User: An arginine on one of the target's helices reaches both a strand and a helix of a 68-residue minibinder. The target is a twin-arginine translocation signal domain-containing protein from Myxococcota.

Target sequence: MLAEDPLDGPPVSRRRWLQTGAAILGALTGVGYAGSASAATRVVALGEVASKVRRDERWLERELKKALKAELARIELPKNARDHFVLSVSLTQLFTKQREGRDPKRGEAESTAVISAVLRKAKGGTLHAILRGKATAVDSHVDAREIELSALHGAVHSALRRVPDAIST

Starting binder: GIRVRQESFLVRLNGGFNLDDLNPDDLREIYRQFRKNFLKEFGAGSDDAREFVRDMLIEFWDMVFDDD

A model of the two together, with the target as the first chain:
């Protein structure tokens, strides 16, 4: 029965769902929103930022936060928005593959980054939108760190450029 | 120089879902809206669409309910 229809429902157990309802709200009230409340008037505030990638988590969270703040500062948001929003973001994938380049004496590195983001209304906390950004960066270069950062920045850019559409009326 | 290729996906949700009040019907509706918006934007075959939507739902669920 369950194996016959994998699209009928989410892959989450009913027990986990019941246990986590109230606790999840606390986890989504990110530190950045408290700072925005003192500054006032931001249409979109940055909420919780986390890495699901289990290596260099602290460094990845710092780089992700920097990219998100920079991109939020660049995007044009409606000045007359009736609602304010909080954007919470997770880095869900970051991996690098080596591949043969066009020059057989030089390899290429290919890094892929994926972020997932939730946009909720600041008042009431209702889910408003879900965003996903993905980027692949390629170079004939041995330094995977630089290529991974390029993929991370691309994923952030691709997701956050959708924010104006997400909140438009 | 570094060559970068980007893609993104957006689902606007209707229904006023509150994270601390989600019931099973709410979750089914969120899933339905995911699938509907994916097919509208990408037009992909059923096998690719099913797997993509499932992966996005897992990512969404892990973000929202990760202190289980």
């Amino acid at each position: 029965m369950l194996a016959e229809d994998p699209l009928d429902g989410p892959p989450v157990s009913r027990r986990r769902w019941l246990q986590t309802g109230a606790a999840i709200l606390g986890a989504l009230t990110g530190v950045g929103y408290a700072g925005s409340a003192s500054a006032a008037t931001r249409v979109v505030a940055l909420g919780e930022v986390a890495s699901k990638v289990r290596r260099d988590e602290r460094w990845l969270e710092r780089e992700l936060k920097k990219a998100l703040k920079a991109e939020l500062a660049r995007i044009e948001l409606p000045k007359n928005a009736r609602d304010h929003f909080v954007l919470s973001v997770s880095l869900t994938q970051l991996f690098t593959k080596q591949r043969e380049g066009r020059d057989p004496k030089r390899g290429e590195a290919e890094s892929t980054a994926v972020i997932s983001a939730v946009l909720r209304k600041a008042k009431g906390g209702t889910l408003h939108a879900i965003l996903r950004g993905k980027a692949t960066a390629v170079d004939s270069h041995v330094d995977a760190r630089e290529i991974e950062l390029s993929a991370l920045h691309g994923a952030v850019h691709s997701a956050l450029r959708r924010v104006p559409d997400a909140i438009s009326t | 120089g570094i060559r970068v290729r980007q893609e993104s996906f957006l689902v606007r949700l209707n229904g006023g879902f509150n994270l601390d009040d989600l019931n099973p019907d709410d979750l089914r509706e969120i899933y339905r809206q995911f699938r509907k918006n994916f097919l509208k934007e990408f037009g992909a075959g059923s096998d690719d669409a099913r797997e993509f939507v499932r992966d996005m739902l897992i990512e969404f669920w892990d973000m929202v309910f990760d202190d289980d």

How do they fit together?

Expert: That arginine is target R162, which meets binder S8 and E41. The binder's first strand pairs with the target strand spanning I130 to V138, and its second helix lies across the sheet. All structures and binding effects here are predictions, with no binder made or tested. Each variant is compared with the parent, the best design so far.

User: What does F17L+R50L do? Binder F17 makes a backbone hydrogen bond with target L127, and R50 has no steady contact.

Expert: The variant ranks lower. L17 keeps the bond and adds packing on L127, while binder E7 loses its salt bridge to target K134. The local contacts don't explain the drop.

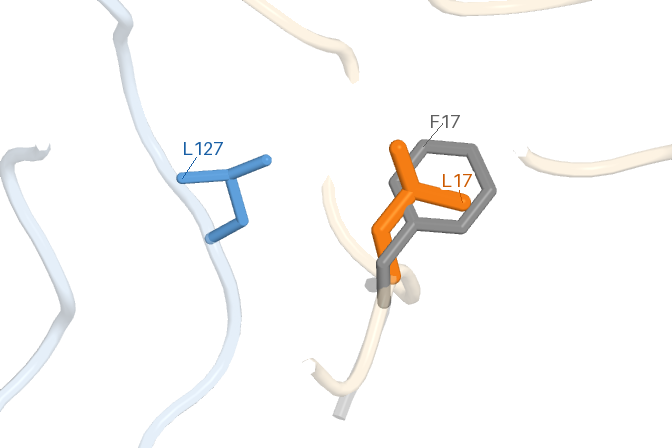
F17L beside target L127, with the old side chain gray, the new one orange and target residues blue. Only one of the repeated predictions is pictured each time, with dashes for its possible hydrogen bonds; the discussion ignores those that don't recur across predictions.

User: And Q6L+F17Y? Besides the loop residue F17, this replaces Q6, which rests against target G154, H157 and S158.

Expert: Predicted affinity falls sharply, and no reliable pose emerges. Leucine may suit that partly polar patch poorly, but the tyrosine could also be responsible.

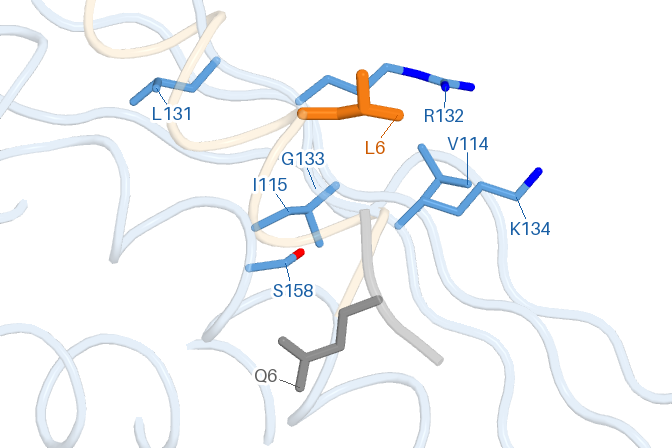
Q6L overlaid on the parent's pose, near target K134 and S158.

User: In W61F+D66Y, the tryptophan packs on target V12 and the aspartate pairs with target K52.

Expert: The ranking is essentially unchanged, so the parent stays. F61 finds target W17, and Y66 only grazes target I24. The K52 salt bridge appears dispensable here.

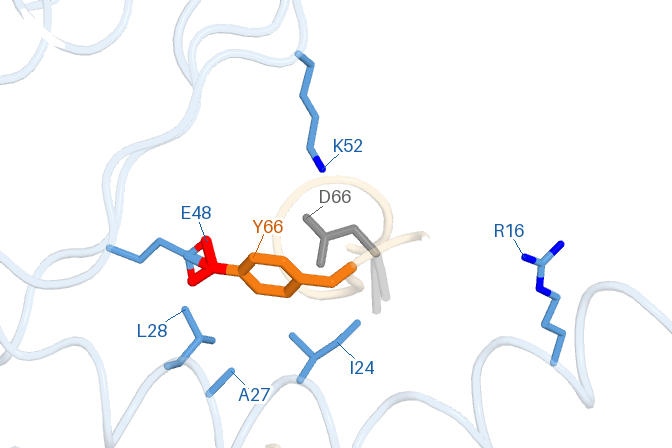
D66Y near target I24 and K52.

User: R3F+E7M+E59R replaces three residues that form salt bridges, with target E108, K134 and R132 respectively.

Expert: This is a far poorer predicted binder, with no dependable placement. All three charge pairs are removed, and R59 would probably face repulsion from R132, though their effects can't be separated.

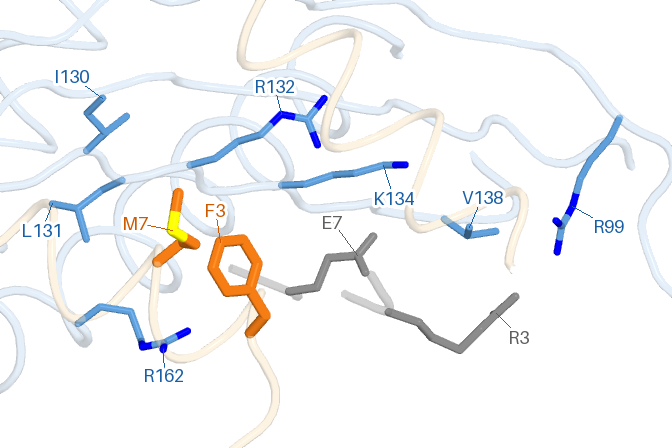
R3F and E7M overlaid on the parent's pose, near target V138 and K134.

User: What about L13S+F17N? Binder L13 covers target L127 and I130, and F17 bonds to the backbone of L127.

Expert: The modelled interface deteriorates badly, and the pose becomes uncertain. Two polar replacements probably strip this loop of the hydrophobic bulk that seats it.

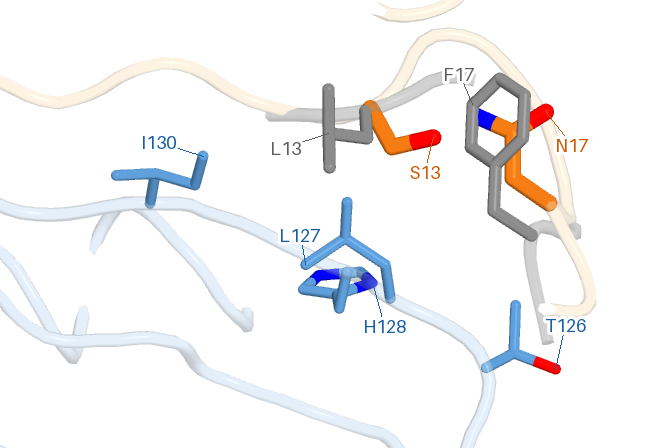
L13S and F17N beside target L127, H128 and I130.

User: F17L+M63P+D67N revisits that L127 contact. M63 lies on target S90 and S116 through V118, while D67 has no regular partner.

Expert: It ranks much lower. The binder shifts, P63 loses the sheet, and N67 merely brushes target R16. Proline likely disturbs the helix as well as removing methionine's reach.

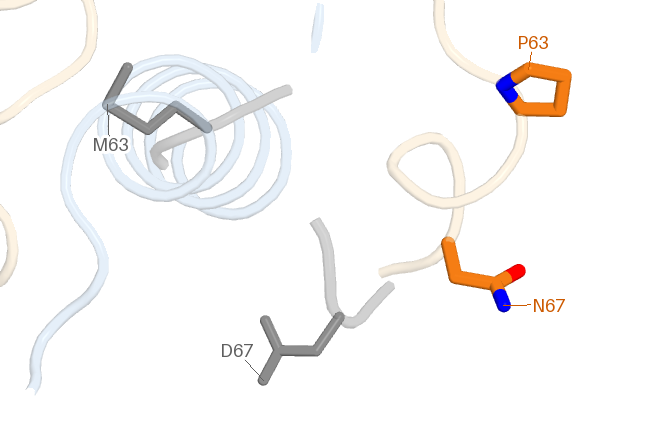
M63P and D67N, with the parent overlaid on the variant's pose.

User: R35V+M63S changes the same sheet-facing methionine, plus an arginine with no steady target contact.

Expert: Predicted affinity falls. In a shifted pose, S63 barely reaches the target and binder F60 leaves target V118. Together with the proline variant, this suggests position 63 needs a long hydrophobic side chain.

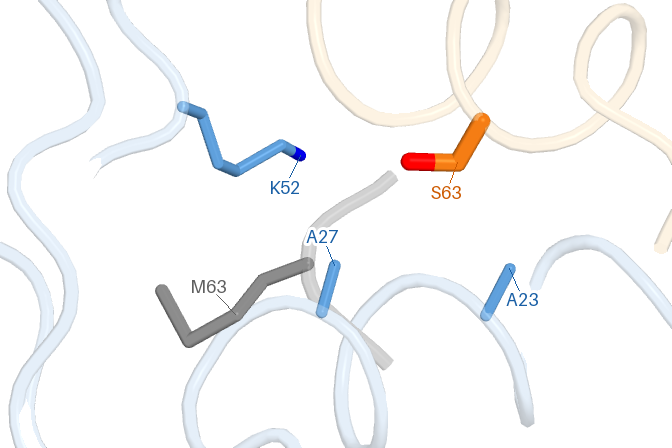
M63S near target A23, A27 and K52, with the parent overlaid on the variant's pose.

User: How does S8N+E59L fare? S8 hydrogen-bonds to target S158 and R162; E59 touches target T92, S116 and R132.

Expert: It is a poorer predicted binder. N8 keeps both partners, and L59 packs around target V118 but cannot pair with R132. That missing salt bridge is a plausible cause.

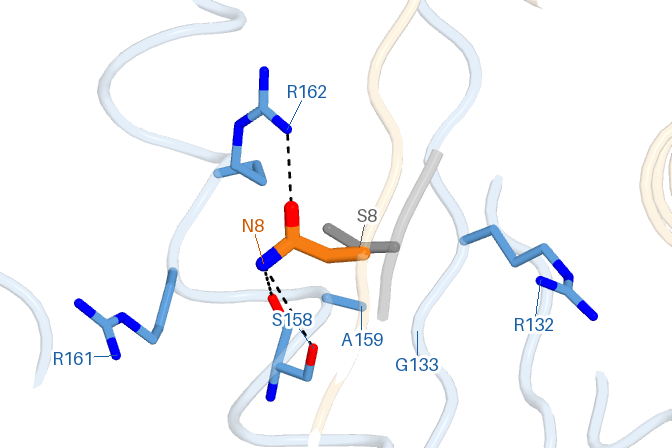
S8N beside target S158 and R162.

User: F34L+F42Y alters the first helix, where F34 packs on target I130 and F42 has no lasting target contact.

Expert: The modelled interface improves, and this becomes the parent. L34 only skims I130, Y42 stays off the target, and binder L19 gains target W17. The helix may settle more comfortably, but neither substitution can be credited alone.

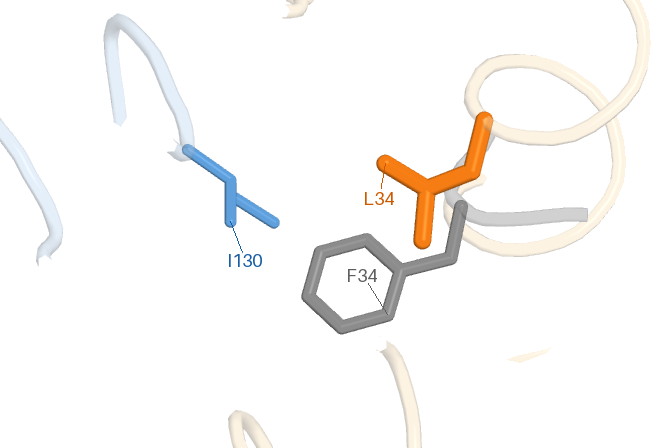
F34L beside target I130.

User: Take V11I+E41Q+F52Y. V11 pairs with the backbone of target I130, E41 with the charge of target R162, and F52 rests on target R132.

Expert: The variant ranks lower. I11 adds packing on I130 and Y52 hydrogen-bonds to R132, but Q41 lets go of R162. Losing that charge pair may outweigh the additions.

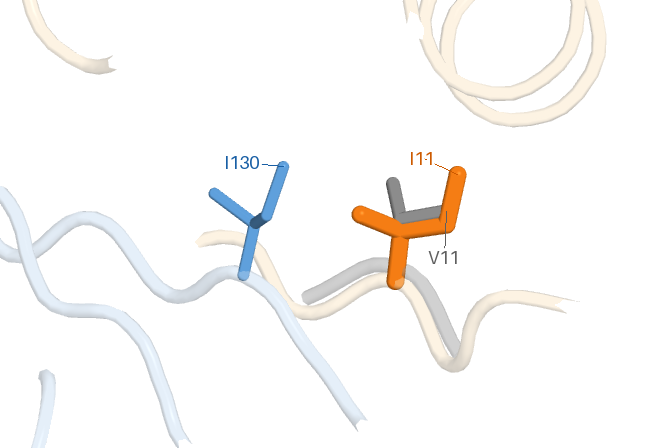
V11I beside target I130, with the parent overlaid on the variant's pose.

User: What happens with R3T+E7R+L13I? These residues pair along the target's backbone at V138, K134 and H128 respectively.

Expert: Predicted affinity falls steeply. The binder moves, and none of the three keeps a steady contact. The strand pairing seems to fail, perhaps partly because R7 would face the positive K134.

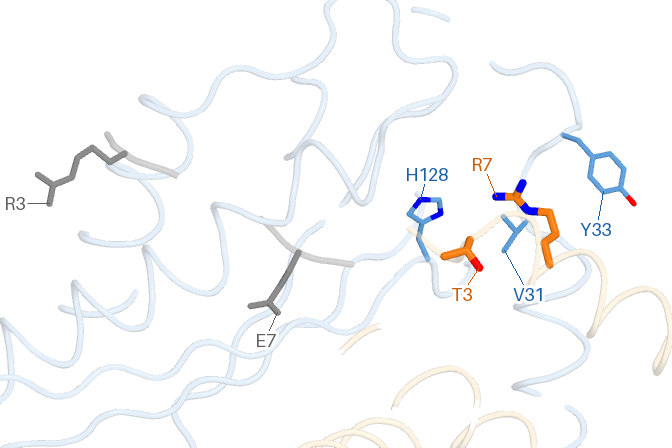
R3T and E7R with target V31, Y33 and H128, and the parent overlaid on the variant's pose.

User: In M56Y+D68Y, the methionine spans target I130, L131 and R132, and the aspartate has no stable partner.

Expert: The modelled interface deteriorates. Y56 retains only R132, and the shifted binder's F60 loses target V118. A rigid ring may fit here less well than flexible methionine.

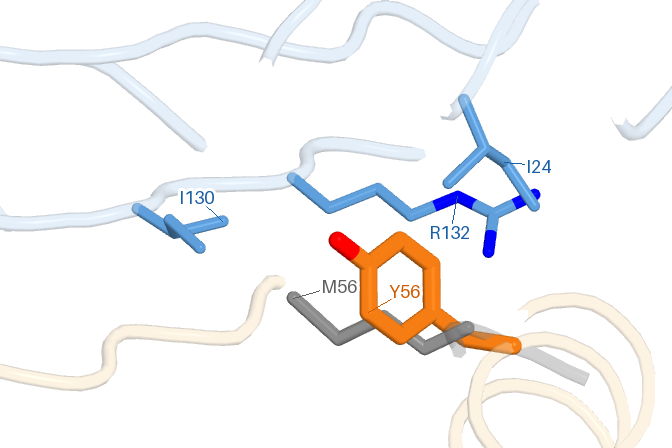
M56Y near target I130 and R132, with the parent overlaid on the variant's pose.

User: And R12F+L34Y? R12 hydrogen-bonds to the backbone of target A166 and S168, while L34 lightly touches target I130.

Expert: That gives a much poorer predicted binder. F12 packs on target A166 and T169, and Y34 on I130. Phenylalanine cannot donate arginine's hydrogen bonds at the end of the target helix, which probably contributes.

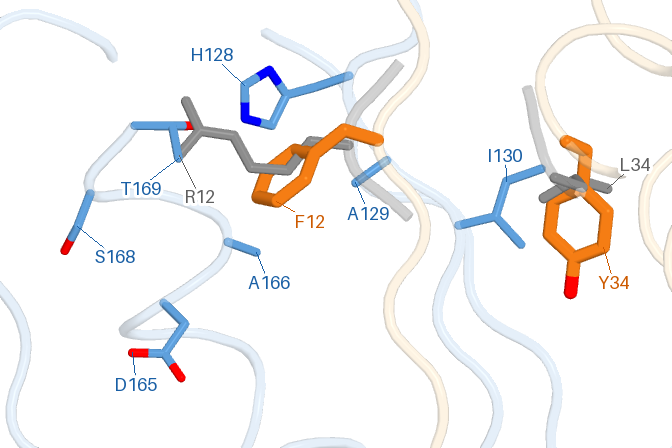
R12F and L34Y near target I130, A166 and T169.

User: E41H+D66N replaces the acids that pair with target R162 and K52.

Expert: It ranks lower. H41 has no steady contact, and N66 hardly reaches K52. Since D66 was replaced earlier without an evident cost, losing the R162 salt bridge is the likelier reason.

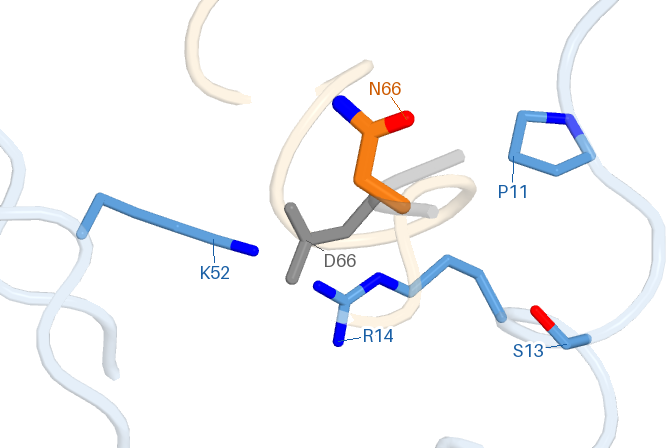
D66N near target S13 and K52.

User: What of E7R+F60Y? E7 lies against target K134, and F60 covers target V118, L127 and I130.

Expert: Predicted affinity falls. R7 keeps its backbone bonds but stops packing on K134, and Y60 leaves its patch as the pose shifts. Like charges and a hydroxyl on a hydrophobic surface could both be unfavorable.

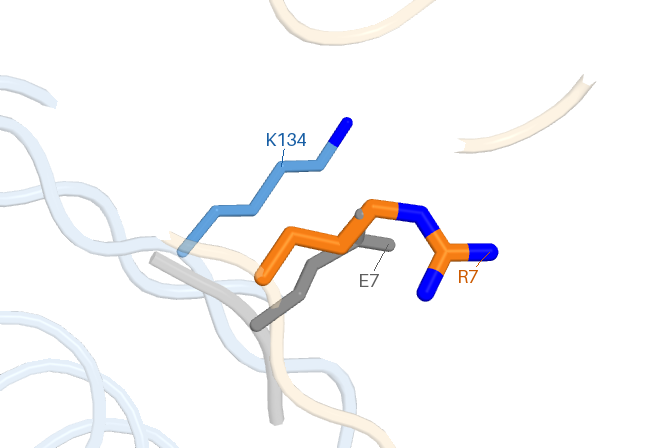
E7R beside target K134, with the parent overlaid on the variant's pose.

User: Q6M+E7M+M56I changes the residues on target H157 and S158, on K134, and on I130 through R132.

Expert: The variant ranks far lower and has no trustworthy pose. Hydrophobic replacements may suit the polar surroundings of positions 6 and 7 poorly, and branched isoleucine could also misfit.

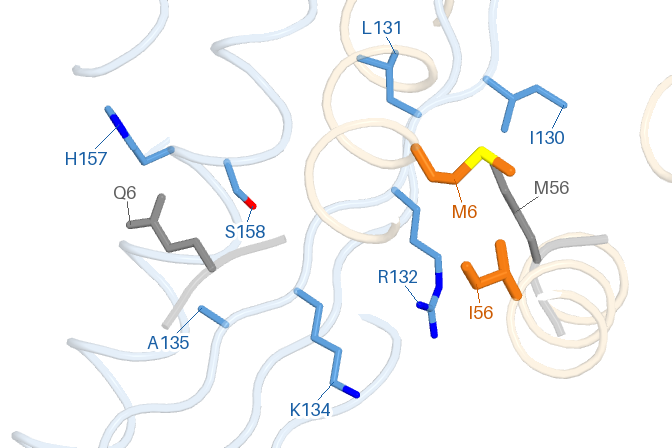
Q6M and M56I overlaid on the parent's pose, near target I130, R132 and H157.

User: In I2L+F9Y+L19F, I2 nestles among target A137, D139, E146, I147 and S150. F9 pairs with the backbone of target R132, and L19 touches target W17 and L127.

Expert: The modelled interface deteriorates severely. Y9 keeps its bond and F19 adds target V118, R120 and G125, but L2 retains only D139 and S150. Isoleucine's shape may matter there.

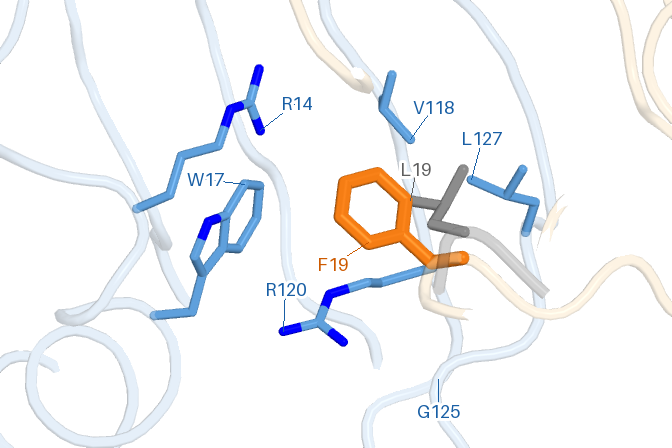
L19F among target W17, V118, R120 and L127.

User: How about L13M+R54T+D68Q? L13 packs on target L127 and I130; the other two have no steady contacts.

Expert: This is a better predicted binder and becomes the parent. The pose shifts, M13 adds packing on target H128, and T54 meets target R15. Removing a positive charge near R15 may help, as may methionine's reach, though neither is isolated.

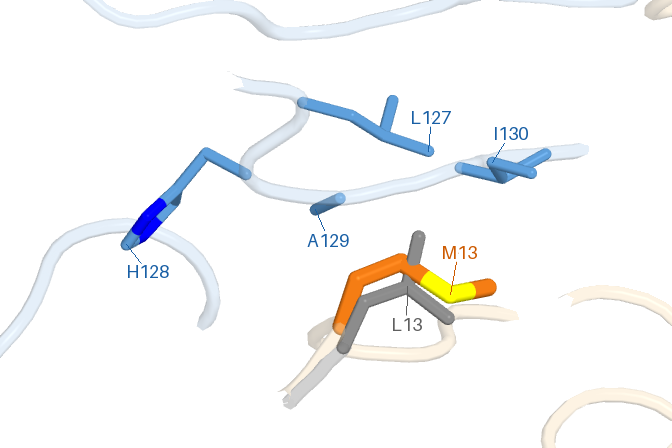
L13M beside target L127, H128 and I130, with the previous parent overlaid on the variant's pose.

User: And Q6D+M13F+L34F? Q6 rests on target G154, H157 and S158, M13 on target L127, H128 and I130, and L34 on I130.

Expert: Predicted affinity drops a long way. D6 gains a salt bridge to target R161 and F13 adds target A129, but the binder shifts and F34 loses I130. The new contacts may come at the expense of the overall fit.

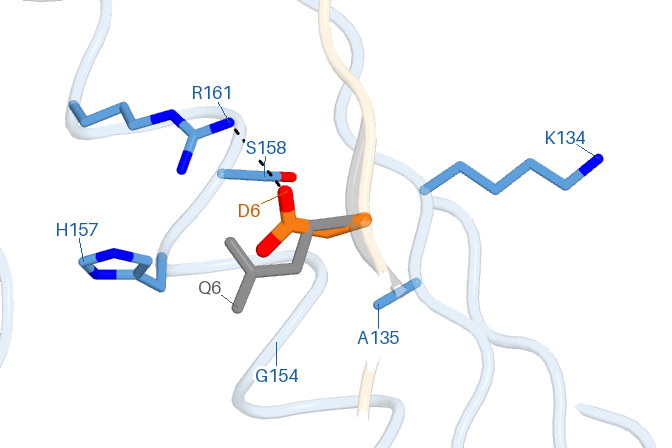
Q6D near target H157, S158 and R161.

User: Which design comes out best?

Expert: The one carrying L13M+F34L+F42Y+R54T+D68Q, which ranks far above the start and has a confidently predicted interface.

Final binder: GIRVRQESFLVRMNGGFNLDDLNPDDLREIYRQLRKNFLKEYGAGSDDAREFVTDMLIEFWDMVFDDQ

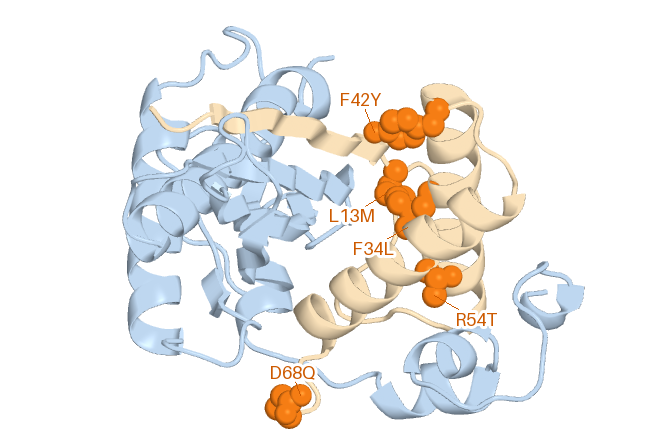
The final complex, with the target pale blue, the binder pale orange and side chains that differ from the start as orange spheres.

User: What does this target want from a binder?

Expert: The predictions favor a strand paired along target I130 to V138, with branched I2 at one end, polar Q6, E7 and S8 in the middle, and R12 bonding to the end of the target helix. They favor hydrophobic M13, L34, M56, F60 and M63 over target V118, L127 and I130, and acidic E41 and E59 opposite target R162 and R132.

They disfavor neutralizing those acids, placing arginine against target K134, or putting polar groups or proline on the hydrophobic patch. Extra aromatic contacts are no guarantee of a higher ranking. Because substitutions always come in groups here, each single-position preference remains an inference.